# Minibinder variants against SsrA-binding protein

Target, SsrA-binding protein: MPKGSGKVLSQNKKANHDYFIEETYETGIVLQGTEIKSIRAGRVNLKDSFAKIERGEVFLHNMHVSPYEQGNRYNHDPLRTRKLLMHRKEINKLIGLTKEKGYSLVPLKLYLKNGFAKVLLGLGKGKKNYDKREDLKRKDAKREIERAFRDSQKGF

Starting binder: MLSKEEKEKAKEALKPLKEELEERVDALIENKPKKEHKKAVKEYIDNSKDLAKDVLVDQLSEELGASKKDLKKIFDKIYKKHEKEILKEVE

Predicted complex (target, then binder):
């Protein structure tokens, strides 16, 4: 199955507005059992989430997973930091890129593939950090970037 | 109760499950000291089971028209077999 293919559970639509995405990486995610029902129901919010590389591992911050059952005390911190699973060669490449040129790692979507939850990470630059010439060019291309992002999500 | 044909179809449909587990386990342990591998792999596989079970049993029940109760039993058996095989490869 192609990278990023599967049933989409949550989409980070803001990421396309805030970043120019240059590359994507399919990652695994380490979850707690208490999160499973909410994850499957898509009660996940990726807005303003981000990934960072810490001590050679990749961590997803600010992904919100809601309590599943109303009236029950939930067993997980909804905003707990979660580990993403990537191969070492990919992590090493990303360490250089994120330190070097203002690249950020942003989750683009959470999806199911073969019964496993996966996160598609985008490597991107924030649009606010570009100079005026680049900003003018990117305003014209902005709709095409958003369309390409949406089209890559529709192939599931 | 699943027929022989239904059991074979379920086993075939669950074959990608082992491959996916192996890929995720490989990524999990690349960044850990060897002494932590077995515990980390077991925890990951155990924690991954419920989501995979819910999703794949629903898909198989719809495709085969078979009882979810019976499909859950064969899922558990196959999943445990895959876990044992993967843990053997991890020292």
């Amino acid at each position: 199955m192609p990278k990023g293919s599967g049933k989409v559970l949550s989409q980070n639509k803001k990421a396309n507005h805030d970043y120019f995405i240059e590359e994507t990486y399919e990652t695994g995610i380490v979850l707690q059992g208490t999160e499973i029902k909410s994850i499957r129901a898509g009660r996940v919010n990726l807005k303003d989430s981000f990934a960072k590389i810490e001590r050679g591992e990749v961590f997803l911050h600010n992904m919100h997973v809601s309590p599943y059952e109303q009236g029950n005390r939930y067993n997980h911190d909804p905003l707990r930091t979660r580990k993403l699973l990537m191969h070492r060669k990919e992590i090493n490449k990303l360490i250089g890129l994120t330190k070097e040129k203002g690249y950020s790692l942003v989750p683009l979507k959470l999806y199911l593939k073969n019964g496993f939850a996966k996160v598609l990470l985008g490597l991107g630059k924030g649009k606010k950090n570009y100079d005026k010439r680049e900003d003018l060019k990117r305003k014209d291309a902005k709709r095409e970037i958003e369309r390409a992002f949406r089209d890559s999500q529709k192939g599931f | 109760m699943l027929s022989k044909e239904e059991k074979e179809k379920a086993k075939e449909a669950l074959k990608p499950l082992k491959e996916e587990l192996e890929e995720r386990v490989d990524a999990l342990i690349e960044n850990k000291p060897k002494k932590e591998h077995k515990k980390a792999v077991k925890e990951y596989i155990d924690n991954s089971k419920d989501l995979a079970k819910d999703v794949l049993v629903d898909q198989l029940s719809e495709e085969l028209g078979a009882s979810k109760k019976d499909l859950k039993k064969i899922f558990d058996k196959i999943y445990k077999k895959h876990e044992k095989e993967i843990l053997k490869e991890v020292e």

All structures and binding outcomes here are computed predictions rather than measurements.

## p.Leu17Gln/p.Asp58Pro

Problem: How does the starting binder respond to glutamine at position 17 and proline at 58?

Solution: The modelled interaction gets weaker, so the starting design remains the parent. In binder helix 1, Gln17 still rests against target Phe116 and adds a hydrogen bond to the target's Asn114 backbone. In helix 2, Pro58 loses the salt bridge to target Arg40 and, lacking a backbone NH, may disturb the helix.

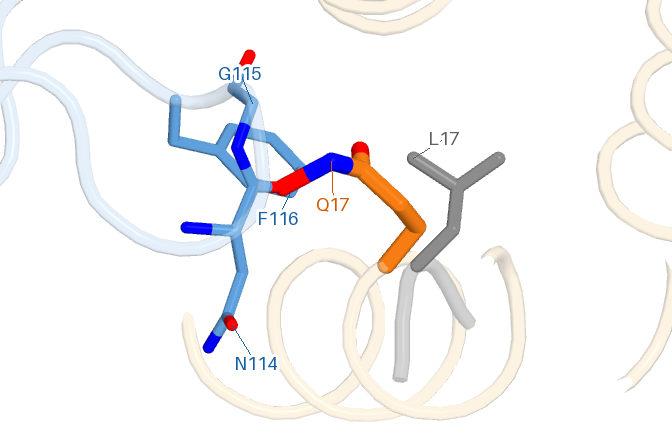
Replacement p.Leu17Gln (old side chain gray, new orange) beside target Asn114, Gly115 and Phe116 (blue). Only one of the repeated predictions is pictured each time, with dashes for its possible hydrogen bonds; a bond that most other predictions lack is treated as absent in the text.

## p.Glu20Gln/p.Arg24Gln/p.Glu30Lys/p.Asn31Asp

Problem: What follows from four charge changes in helix 1 and the next loop?

Solution: Predicted binding is much weaker, and the parent stays. The variant cannot be placed reliably. Neutralizing Glu20 removes the salt-bridge partner of target Lys118, while Lys30 puts a positive charge where glutamate engaged target His87 and Arg88. Either could contribute.

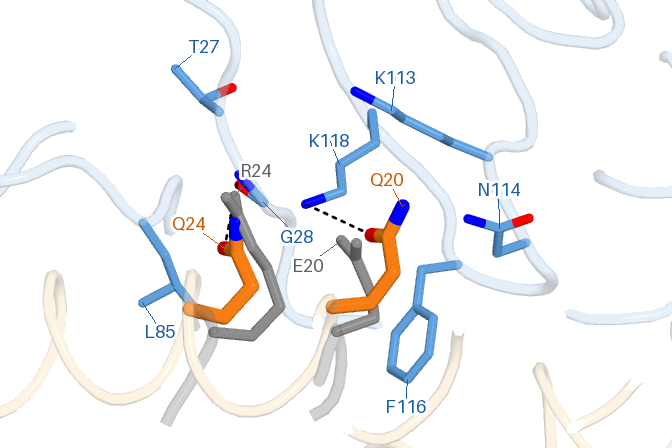
Replacements p.Glu20Gln/p.Arg24Gln with target Leu85, Phe116 and Lys118.

## p.Leu17Met/p.Val55Thr

Problem: What do methionine at 17 and threonine at 55 do?

Solution: They make the modelled interaction much stronger, and this variant becomes the parent. Met17 lies against target Phe116, as leucine did. Thr55 only grazes target Arg40 and Gly115, where valine packed, while binder Leu56 gains contact with target Asn114. Flexible methionine may fit the aromatic ring better, but the contacts hardly explain so large a gain.

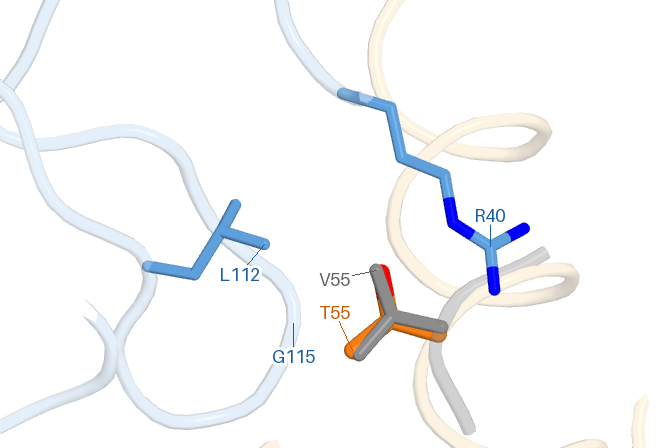
Replacement p.Val55Thr near target Arg40, Leu112 and Gly115.

## p.Met17Leu/p.Glu23Leu/p.Leu28Trp/p.Tyr44Phe

Problem: Leucine returns to 17 alongside three other hydrophobic replacements. What happens?

Solution: The modelled interaction weakens sharply, and the variant is dropped. Its pose is uncertain. In the parent, Leu28 and Tyr44 both touch target Leu85, so bulky tryptophan might crowd that patch. Losing Met17, the Tyr44 hydroxyl or the glutamate beside target His87 could also matter.

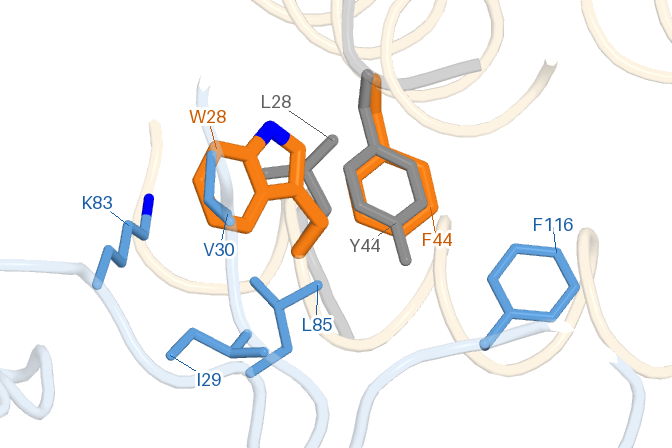
Replacements p.Leu28Trp/p.Tyr44Phe, overlaid on the parent's pose, with target Val30, Lys83 and Leu85.

## p.Tyr44Asn/p.Ala52Thr

Problem: How does helix 2 fare with asparagine at 44 and threonine at 52?

Solution: A much weaker predicted interaction leaves the parent in place. Tyr44 covers target Val30 and Leu85, which small, polar Asn44 scarcely reaches. Thr52 adds a hydrogen bond to the target's Gly115 backbone and contact with target Phe116, apparently too little to offset the missing ring.

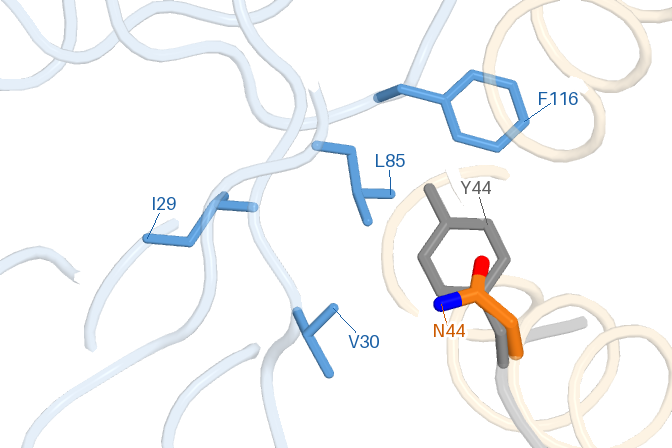
Replacement p.Tyr44Asn beside target Val30, Leu85 and Phe116.

## p.Glu20Leu/p.Leu21Tyr/p.Arg24Asn/p.Asn47Val

Problem: What if positions 20 and 24 lose their charges, with tyrosine at 21 and valine at 47?

Solution: Modelled binding becomes far weaker, so nothing is kept. Leu20 still touches target Asn114 and Phe116 but cannot form the salt bridge to target Lys118, a plausible cost. Tyr21 stays on target Phe116, and Asn24 touches target Leu85 without arginine's hydrogen bond to its backbone. New packing by Val47 around target Leu31 and Ile36 does not rescue the variant.

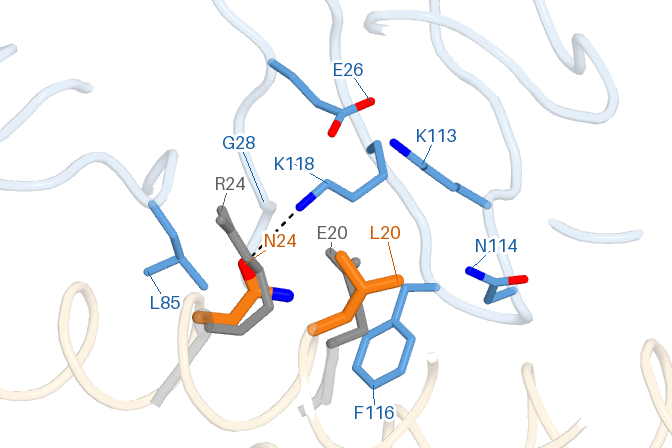
Replacements p.Glu20Leu/p.Arg24Asn with target Leu85, Asn114, Phe116 and Lys118.

## p.Met17Asp/p.Arg24Gln/p.Tyr44Leu/p.Leu51His

Problem: What comes of replacing two contact residues in each of helices 1 and 2?

Solution: The predicted interaction is far weaker, and the parent is retained. No dependable pose emerges. The parent's Met17 meets target Phe116, its Tyr44 meets target Val30 and Leu85, and its Leu51 meets target Ile36, Leu112 and Ala117. Altering so much nonpolar packing at once may be responsible.

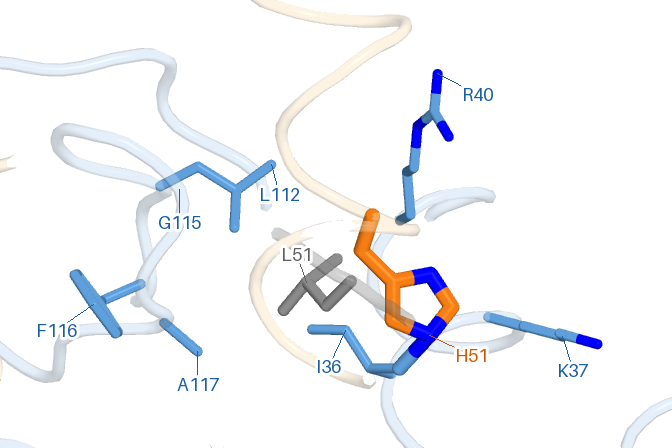
Replacement p.Leu51His among target Ile36, Arg40, Leu112 and Ala117.

## p.Pro16Leu/p.Glu23Asp

Problem: Helix 1 trades a proline for leucine and shortens an acidic side chain. What results?

Solution: The modelled interaction gets stronger, and both replacements carry forward. Asp23 hydrogen-bonds to target His87, which glutamate simply leaned against, suggesting that the shorter chain positions its carboxylate better. Leu16, like proline, only brushes target Asn114, though it may steady the helix. Their contributions cannot be separated.

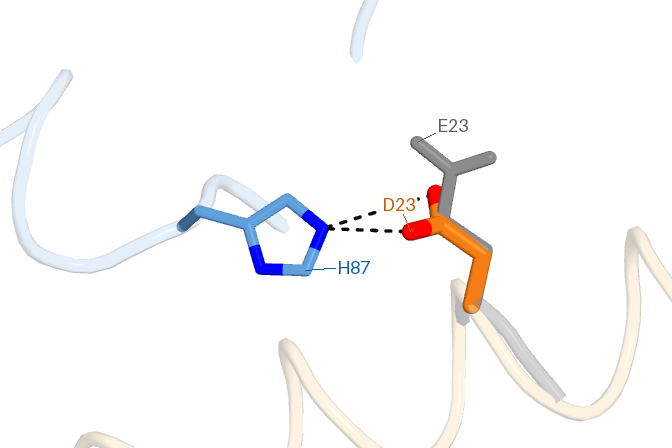
Replacement p.Glu23Asp beside target His87.

## p.Glu19Lys/p.Leu28His

Problem: How do lysine at 19 and histidine at 28 affect the design?

Solution: Predicted binding weakens, and the parent stands. His28 preserves leucine's contact with target Leu85 and adds hydrogen bonds to target Lys83, while position 19 has no lasting target contact before or after. These contacts do not explain the loss, although added positive charge might be unwelcome near this basic surface.

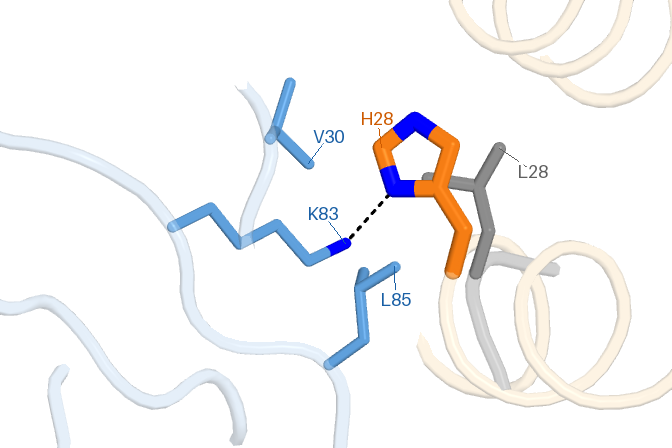
Replacement p.Leu28His with target Val30, Lys83 and Leu85.

## p.Leu28His/p.Lys32Tyr

Problem: What if His28 is paired instead with tyrosine at loop position 32?

Solution: This pair greatly weakens the modelled interaction and is discarded. His28 touches target Leu85 but hydrogen-bonds to target Lys83 only through its own backbone. Tyr32 removes a positive charge near that lysine, yet hardly touches it. Less repulsion should help, so the large loss remains unexplained.

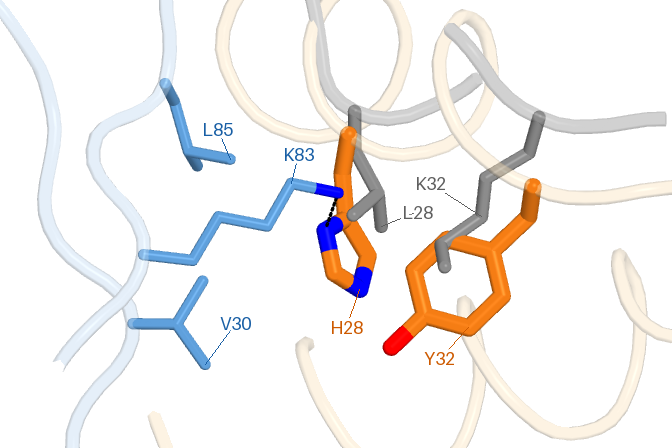
Replacements p.Leu28His/p.Lys32Tyr near target Val30, Lys83 and Leu85.

## p.Leu21Ile/p.Leu51Glu

Problem: Two interface leucines become isoleucine and glutamate. What is the effect?

Solution: The modelled interaction is essentially unchanged, and the parent is kept. Ile21 maintains contact with target Phe116. Glu51 loses leucine's packing against target Arg40, Leu112 and Ala117, but touches target Ile36 and Phe116 and hydrogen-bonds to the target's Ala117 backbone. That bond may compensate for the lost nonpolar contact.

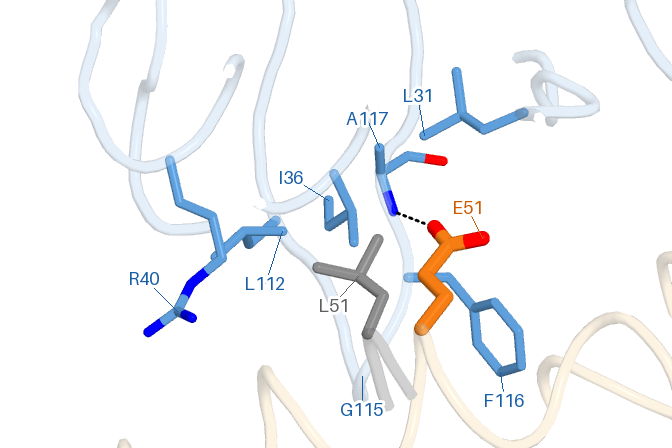
Replacement p.Leu51Glu among target Ile36, Arg40, Phe116 and Ala117.

## p.Leu16Gln/p.Asp58Glu

Problem: What happens with glutamine at 16 and a longer acid at 58?

Solution: Computed binding is much weaker, so neither is adopted. Gln16 skims target Asn114 just as leucine did. Glu58 keeps the negative charge but loses the salt bridge to target Arg40, which suggests that geometry matters here as well as charge.

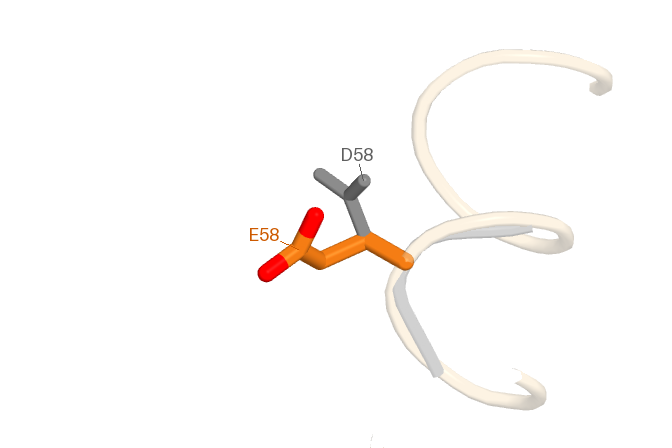
Replacement p.Asp58Glu, with the parent overlaid on the new pose and no target residue close enough to draw.

## p.Ala27Leu/p.Asp58Trp

Problem: How does the binder respond to larger side chains at 27 and 58?

Solution: Its predicted interaction gets far weaker, and the parent remains. Without a trustworthy pose, only the old contacts offer clues. Ala27 nestles against target Leu85, Met86 and His87, where leucine may not fit, and Trp58 cannot form aspartate's salt bridge with target Arg40.

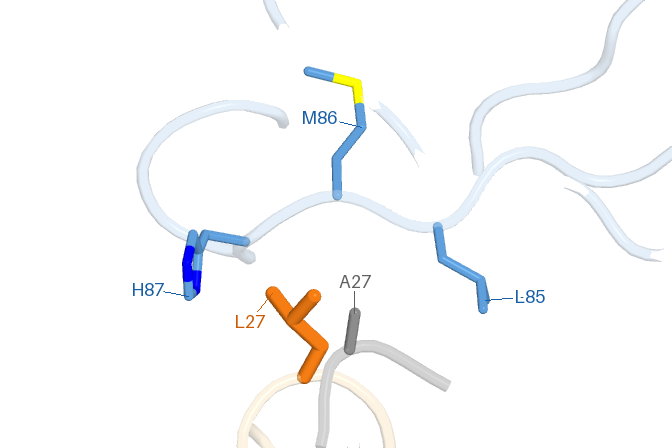
Replacement p.Ala27Leu beside target Leu85, Met86 and His87.

## p.Arg24Asp/p.Leu28His/p.Leu56Ile/p.Ile78Thr

Problem: His28 now comes with a charge reversal at 24, isoleucine at 56 and threonine at 78. What follows?

Solution: The modelled interaction strengthens, making this variant the parent. Arg24 held a positive charge near target Lys118, whereas Asp24 forms a salt bridge with it. His28 hydrogen-bonds to target Lys83, and binder Glu20 gains a hydrogen bond to target Asn114. Ile56 keeps leucine's contacts with target Asn114 and Gly115, and Thr78 in helix 3 makes no stable target contact. Since His28 also appears in weaker variants, the charge reversal is the likeliest contributor, though it is never tested alone.

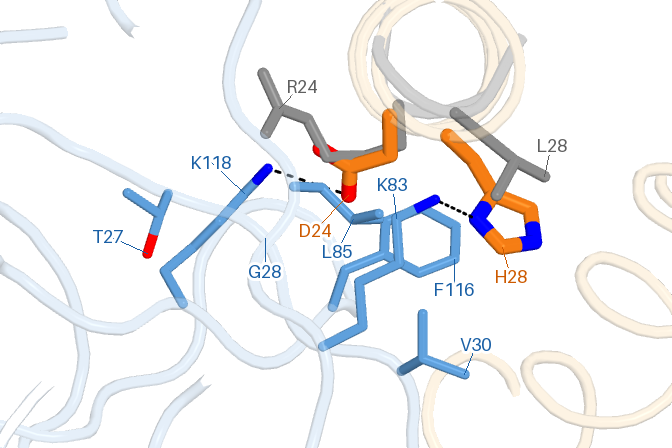
Replacements p.Arg24Asp/p.Leu28His with target Lys83, Leu85 and Lys118.

## p.Leu21Val/p.His28Phe

Problem: What do valine at 21 and phenylalanine at 28 change?

Solution: Predicted binding gets weaker, and the variant is set aside. Phe28 lies against target Val30 and Leu85 but loses the hydrogen bonds to target Lys83. The smaller Val21 still reaches target Phe116. Elsewhere, binder Tyr44 loses contact with target Val30, and binder Leu51 with target Ala117. Both the missing bonds and looser packing may count.

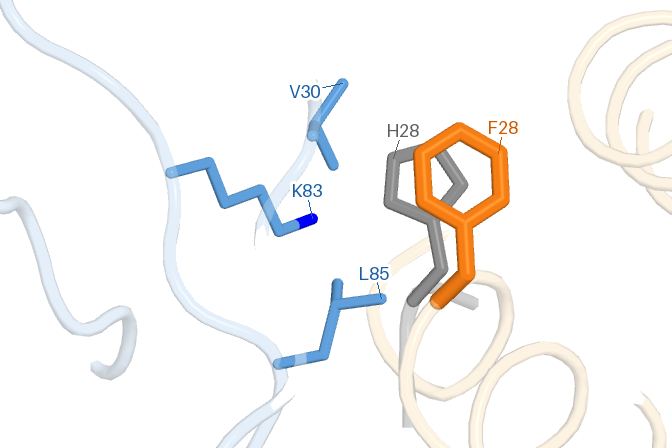
Replacement p.His28Phe near target Val30, Lys83 and Leu85.

## p.Pro16Leu/p.Leu17Met/p.Glu23Asp/p.Arg24Asp/p.Leu28His/p.Val55Thr/p.Leu56Ile/p.Ile78Thr

The best design, with a far stronger modelled interaction than the starting binder, is: MLSKEEKEKAKEALKLMKEELEDDVDAHIENKPKKEHKKAVKEYIDNSKDLAKDTIVDQLSEELGASKKDLKKIFDKTYKKHEKEILKEVE

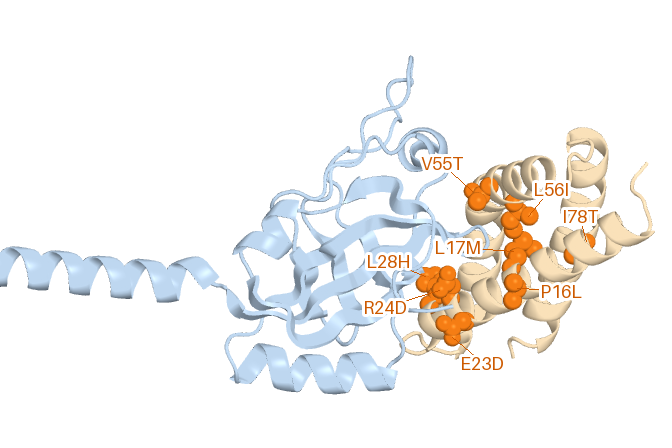
The final complex, with the target pale blue, the binder pale orange and side chains that differ from the start as orange spheres.

The predictions favor acidic and polar side chains facing the target's basic groups: Glu20 and Asp24 at target Lys118, Asp54 and Asp58 at target Arg40, Asp23 and Glu30 at target His87, and, in the final combination, His28 at target Lys83.

They also favor nonpolar packing: Met17 and Leu21 on target Phe116, Tyr44 over target Val30 and Leu85, and a small Ala27 against target Leu85 and Met86. Binder Ala52 adds a backbone hydrogen bond to target Gly115. Leu51 sits on target Ile36, although glutamate is tolerated there alongside Ile21.

Because every variant combines replacements, these preferences are inferences. The predictions argue against replacing binder Tyr44 or Asp58, even conservatively, and against neutralizing Glu20, enlarging Ala27 or adding positive charge along helix 1.